Engineer: The target is phage antitermination protein Q: MKFELETLLEWWADWSAKREDNGLGFGCSRFNRLMASGELPPRDDFRVLLPYGVDGDGIGSLVDQAICRLNPNRRQVIMVEYQRIGTQEAKAKALGITRKAYERRLSNARLNLVADLSVKKLLKAY

The starting nanobody, numbered sequentially along its chain, is: QVQLVETGGGLVQPGGSLRLSCTASGFALGLYLVTWYRQAPGKQRELVAVITARENVANYTDSVRGRFTISRDNTKNMVYLQMNSLKPEDTAVYYCNVPRLDSWGQGTQVTVSS

Analyst: Every structure and binding outcome here comes from computation, with nothing measured.

Engineer: What is the expected binding outcome of Arg54Gln/Arg100Ser in the nanobody?

Analyst: Probably greatly diminished binding. Arg54, in CDR2, forms salt bridges with the target's Glu6 and Glu81, while Arg100, in CDR3, forms one with its Asp21. Neutral replacements cannot supply those charge pairs, which may be why no reliable pose emerges.

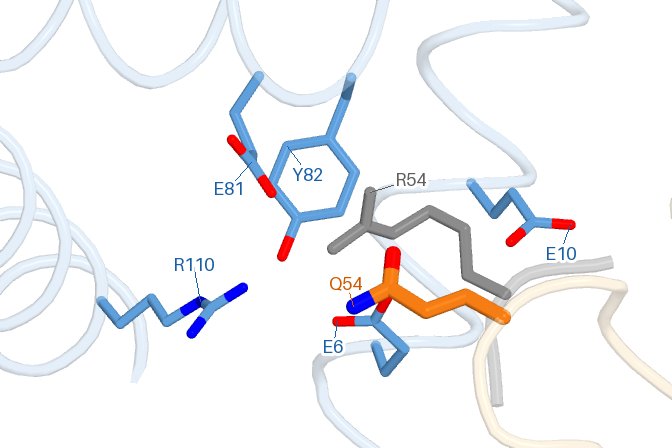
Arg54Gln is overlaid on the earlier pose near target Glu6, Glu10 and Glu81, with the old side chain gray, the new one orange and target residues blue. Throughout, dashed lines are the polar contacts of just the one model drawn; a bond that most other predictions lack is treated as absent in the text.

Engineer: Is Asn97His/Pro99Arg affinity-enhancing, affinity-reducing or affinity-neutral?

Analyst: Affinity-reducing, by prediction. CDR3 position 97 makes no lasting contact either way. Pro99 only grazes target Lys18, whereas Arg99 rests against target Trp11. The pose shifts, with Arg100 gaining a salt bridge to target Asp14 and Arg54 losing its packing against Glu81. These mixed changes don't clearly explain the decline.

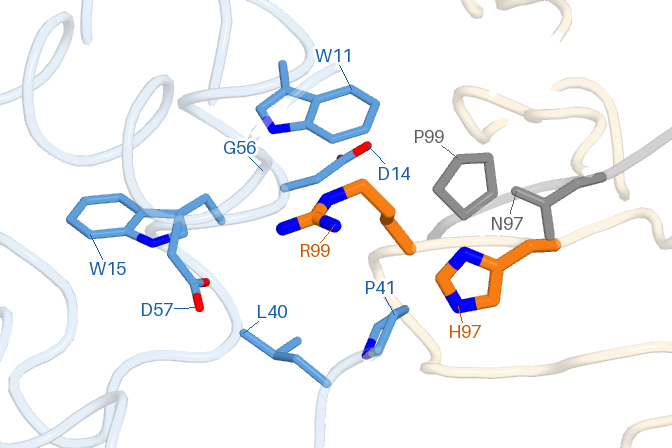
Asn97His/Pro99Arg is shown with target Trp11, Asp14 and Trp15.

Engineer: If the binder carried Leu33Ala/Arg100Lys, would it bind more strongly?

Analyst: No, it is predicted to weaken sharply, with no dependable pose. Leu33, in CDR1, lies against target Glu10 and Trp11, and alanine offers much less surface. Lysine keeps Arg100's charge but lacks its broad guanidinium group. Either loss could matter.

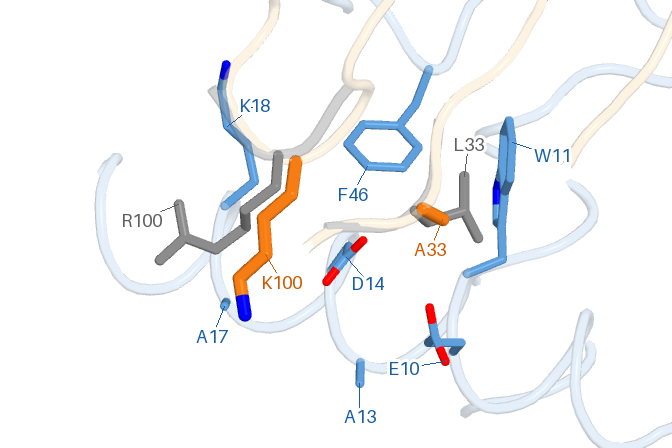
Leu33Ala/Arg100Lys is overlaid on the earlier pose near target Glu10, Trp11 and Asp14.

Engineer: What should we expect from Val57Tyr?

Analyst: Probably much poorer binding. Val57, in CDR2, sits against target Glu4 and Glu6. The variant cannot be placed with confidence, suggesting that a large aromatic ring doesn't fit there.

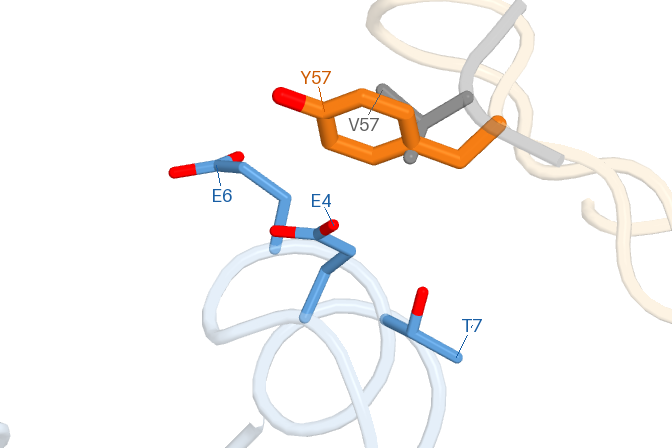
Val57Tyr is shown with target Glu4, Glu6 and Thr7.

Engineer: How would you categorise Thr52Gly/Asp102Asn?

Analyst: Strongly affinity-reducing in the model, which settles on no pose. Glycine removes the CDR2 side chain that meets target Thr7 and Glu10, and asparagine removes the CDR3 charge that pairs with target Lys18. Their effects can't be separated.

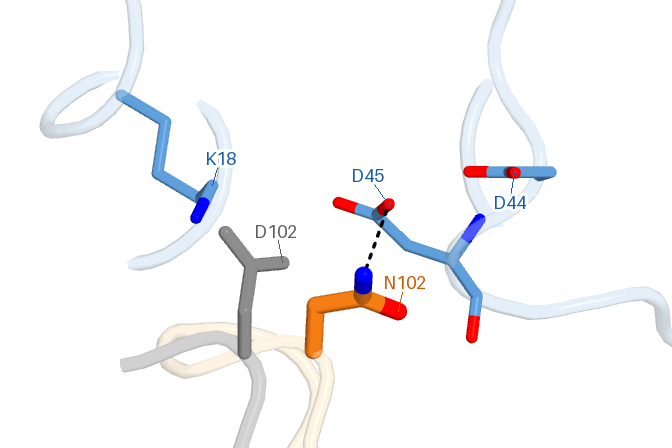
Asp102Asn is shown with target Lys18, Asp44 and Asp45.

Engineer: Would Leu33Ile/Arg100Lys strengthen binding?

Analyst: No, a large drop is predicted, again without a trustworthy pose. Isoleucine preserves the hydrophobic bulk beside target Trp11, so suspicion falls on Arg100Lys, shared with the earlier alanine variant, though it is not isolated.

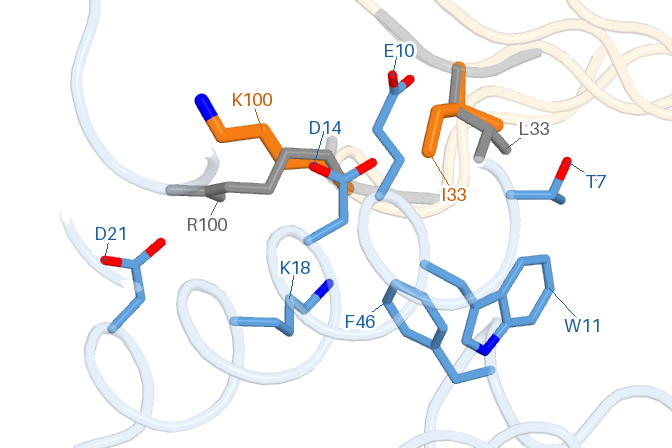
Leu33Ile/Arg100Lys is overlaid on the earlier pose near target Trp11, Asp14 and Asp21.

Engineer: What is the likely outcome of Arg100Asp?

Analyst: Probably severely diminished binding, with no convincing pose. Arg100 lies along target Asp14 and Ala17 to reach Asp21. Aspartate is shorter and would presumably be repelled by those acids. This single substitution shows how sensitive the position is.

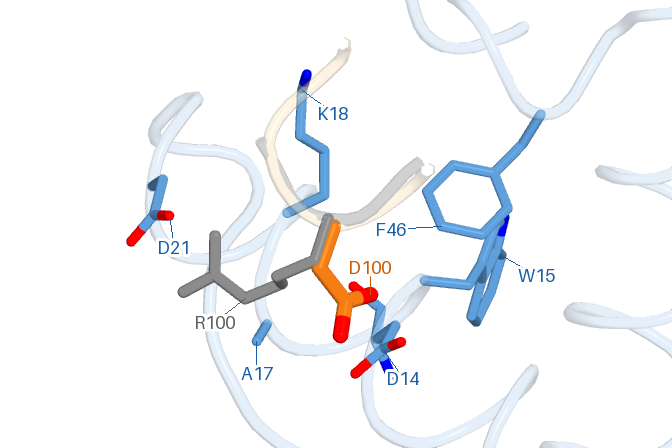
Arg100Asp is overlaid on the earlier pose near target Asp14, Ala17 and Asp21.

Engineer: Which category fits Ser103Tyr?

Analyst: Affinity-neutral, as computed. Neither residue at this CDR3 position keeps contact with the target. The starting design remains the running best.

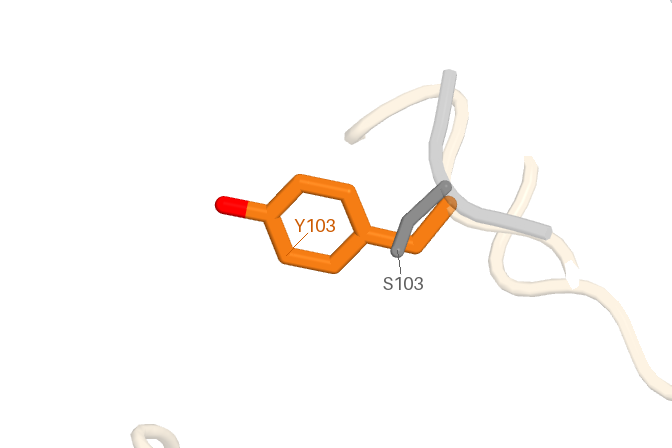
Ser103Tyr is shown with no target residue close enough to draw.

Engineer: With Pro99Met, would binding get stronger?

Analyst: Yes, it is predicted to, and this becomes the running best. Where proline only brushed Lys18, methionine nestles against the target's Trp11, Asp14, Trp15 and Tyr52. The pose shifts, and Arg100 gains a salt bridge to Asp14. A flexible, nonpolar chain seems to suit this aromatic patch better than proline or the charged arginine tried earlier.

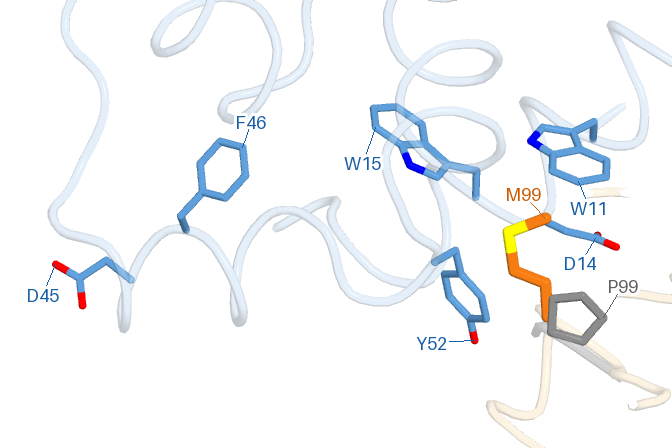
Pro99Met is shown with target Trp11, Asp14, Trp15 and Tyr52.

Engineer: What is the expected outcome of adding Glu55Thr/Val57Thr?

Analyst: Probably improved binding, and both join Met99 in the running best. In CDR2, Glu55 had no steady contact, but Thr55 touches target Glu6. Thr57 keeps valine's contact with Glu4, and Arg100's salt bridge moves from Asp14 to Asp21. Removing a negative charge near target glutamates may help, though neither substitution is tested alone.

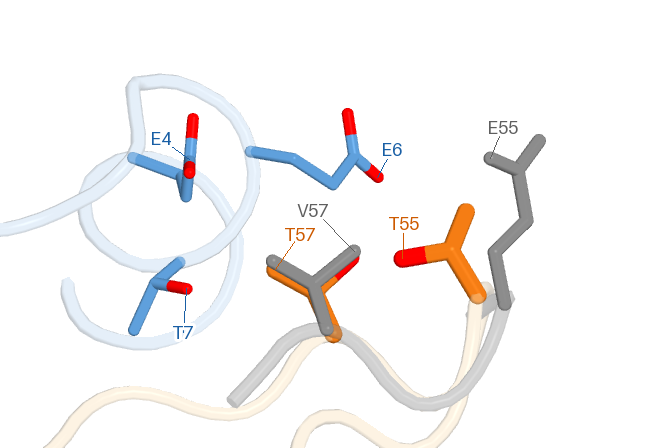
Glu55Thr/Val57Thr is shown with target Glu4, Glu6 and Thr7.

Engineer: How does Tyr32Thr/Arg100Asn classify?

Analyst: As affinity-reducing, by prediction. In CDR1, Thr32 hydrogen-bonds to target Asp14, which tyrosine only skimmed, and binder Thr35 gains contact with Trp11. But Asn100 hardly reaches the target, the Asp21 salt bridge disappears, and binder Asp102 loses packing against Lys18. The losses apparently outweigh the gains.

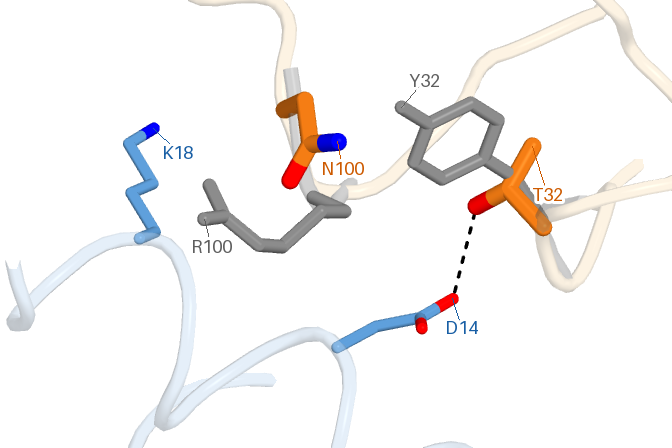
Tyr32Thr/Arg100Asn is shown near target Asp14 and Lys18, with the old binder overlaid on the new pose.

Engineer: Would the binder hold more tightly with Arg54Tyr/Arg100Gly?

Analyst: No, far less tightly in the prediction, and no credible pose appears. Tyrosine cannot replace Arg54's salt bridges to target Glu6 and Glu81, and glycine leaves nothing to reach Asp21.

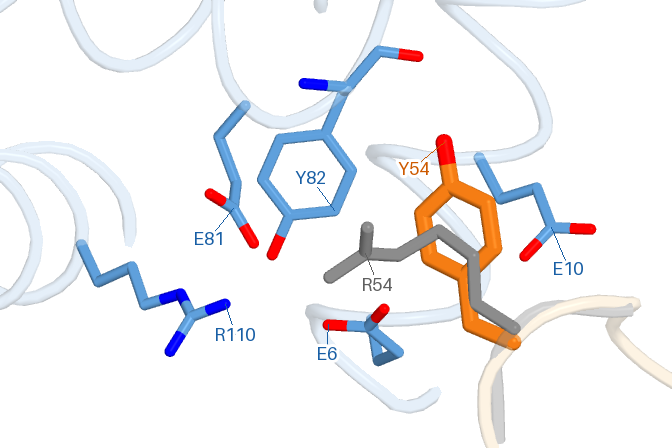
Arg54Tyr is overlaid on the earlier pose near target Glu6, Glu81 and Tyr82.

Engineer: What do you expect of Leu33Ser/Thr35Leu?

Analyst: Probably much weaker binding, with the pose unresolved. Serine gives up Leu33's hydrophobic contact with target Trp11. Thr35, also in CDR1, only grazes that ring, and a larger leucine there either fails to compensate or adds crowding.

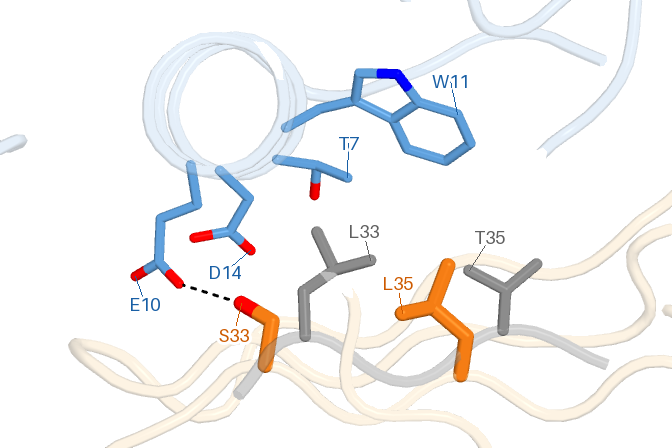
Leu33Ser/Thr35Leu is shown with target Glu10, Trp11 and Asp14.

Engineer: Where does Tyr32His/Thr52Leu fall?

Analyst: It is predicted to be strongly affinity-reducing. His32 loses tyrosine's faint contacts. Leu52 adds target Glu6 to threonine's contacts with Thr7 and Glu10, but binder Val50 loses Thr7 and binder Thr57 loses Glu4. The bulkier leucine may prop its neighbours away from the target.

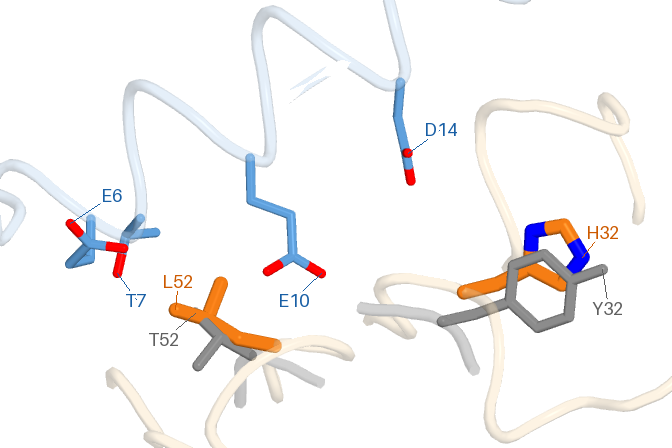
Tyr32His/Thr52Leu is shown with target Glu6, Thr7, Glu10 and Asp14.

Engineer: If it carried Arg54Lys/Asp102Trp, would binding strengthen?

Analyst: No, it is expected to weaken. Lys54 keeps the salt bridge to target Glu81, but loses the one to Glu6 and the hydrogen bond to Glu81's backbone. Trp102 still touches target Lys18 but cannot pair with its charge. Each substitution thus gives up a salt bridge.

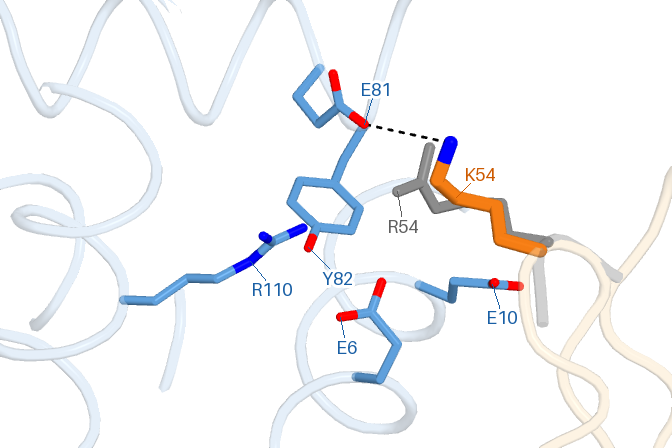
Arg54Lys is shown with target Glu6, Glu10, Glu81 and Tyr82.

Engineer: What is the expected outcome of Leu33Ile/Ala53Lys?

Analyst: Probably improved binding, and both enter the running best. Ile33 retains target Glu10 and Trp11 and adds packing and a backbone hydrogen bond with Asp14. In CDR2, Lys53 keeps alanine's backbone hydrogen bond to Glu10 and adds a salt bridge to Asp14. The credit can't be divided, but isoleucine is tolerated here, which further implicates Arg100Lys in their earlier pairing.

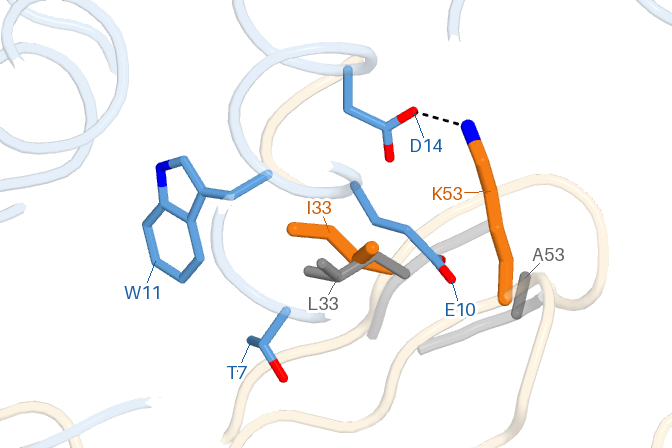
Leu33Ile/Ala53Lys is shown with target Glu10, Trp11 and Asp14.

Engineer: How would you categorise Arg54His/Asn59Gln?

Analyst: Strongly affinity-reducing, as modelled. His54 keeps only packing against target Glu10, losing both salt bridges. Gln59, in CDR2, retains asparagine's contacts with target Phe3 and Thr7 and adds a hydrogen bond to Glu4's backbone. Yet binder Val50, Thr55 and Thr57 all lose contacts, suggesting that the loop loosens.

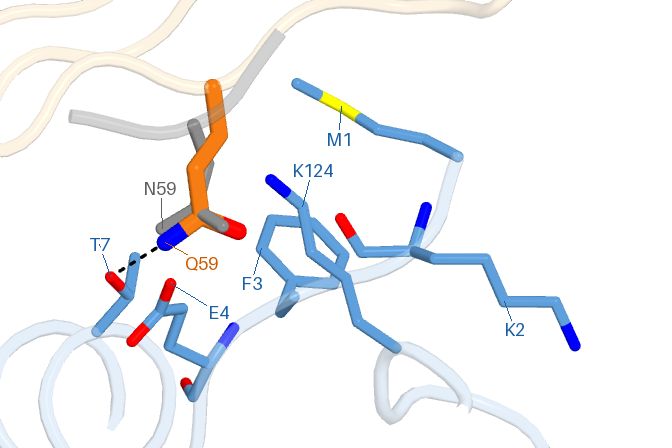
Asn59Gln is shown with target Phe3, Glu4 and Thr7.

Engineer: Would Ile33Asn make binding stronger?

Analyst: No, it is predicted to become much weaker. Asparagine hydrogen-bonds to target Glu10 and Asp14 but abandons Trp11. Binder Val50 loses Thr7 and Trp11, and Lys53 trades its backbone hydrogen bond to Glu10 for a salt bridge. New polar contacts seemingly cannot replace hydrophobic cover for the tryptophan.

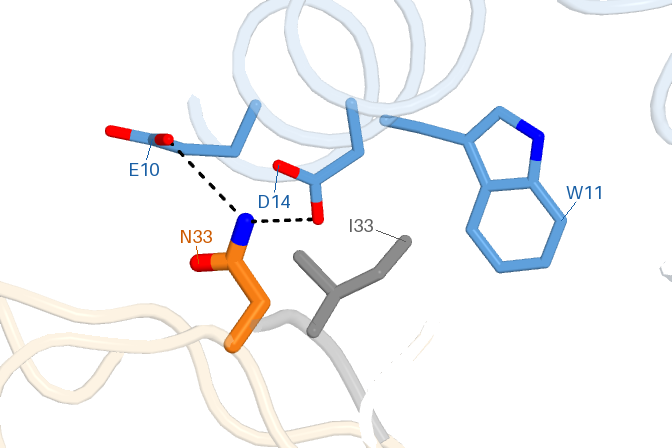
Ile33Asn is shown with target Glu10, Trp11 and Asp14.

Engineer: What outcome is likely for Thr52Leu/Thr55Gln?

Analyst: Probably greatly diminished binding, with no reliable pose. Both enlarge threonines that sit close against the target, Thr52 at Thr7 and Glu10, and Thr55 at Glu6. Both Leu52 variants fare badly, consistent with crowding, although neither isolates it.

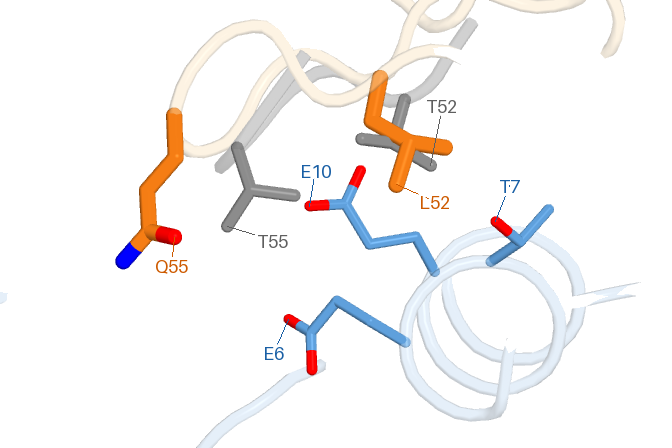
Thr52Leu/Thr55Gln is shown with target Glu6, Thr7 and Glu10.

Engineer: Which design is best overall?

Analyst: The one carrying Leu33Ile/Ala53Lys/Glu55Thr/Val57Thr/Pro99Met. Its predicted binding is far better than the start's, with moderate confidence in the interface. Its sequence is: QVQLVETGGGLVQPGGSLRLSCTASGFALGLYIVTWYRQAPGKQRELVAVITKRTNTANYTDSVRGRFTISRDNTKNMVYLQMNSLKPEDTAVYYCNVMRLDSWGQGTQVTVSS

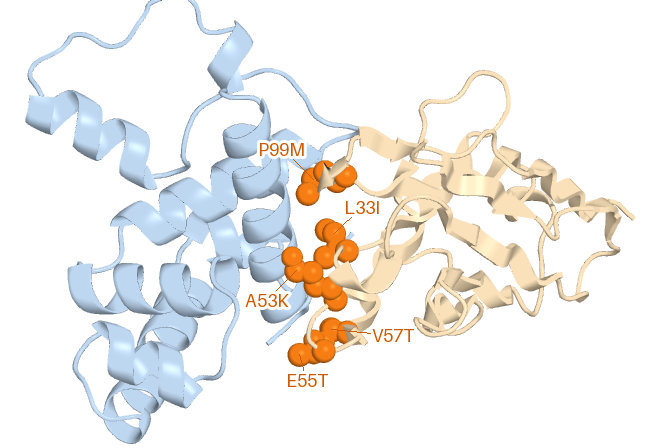
The whole final complex shows the target in pale blue, the binder in pale orange and the changed side chains as orange spheres.

Engineer: What does this target want from a binder?

Analyst: The predictions favor positive charges along its acidic helical face: Arg54 for target Glu6 and Glu81, Lys53 for Asp14, and Arg100 for Asp21, with binder Asp102 answering target Lys18. They favor nonpolar side chains around target Trp11, namely Ile33, Val50, framework Leu47 and Met99, which also reaches Trp15. Near the target's N-terminus they favor compact residues, with threonines at binder positions 52, 55 and 57, and Asn59 hydrogen-bonding to target Thr7.

They argue against small or polar residues at 33, extra bulk at 52 or 57, and replacing either Arg54 or Arg100, even with lysine. Much of that rests on paired substitutions, so the clearest lessons are to use methionine at 99 and to avoid asparagine at 33, tyrosine at 57 and aspartate at 100.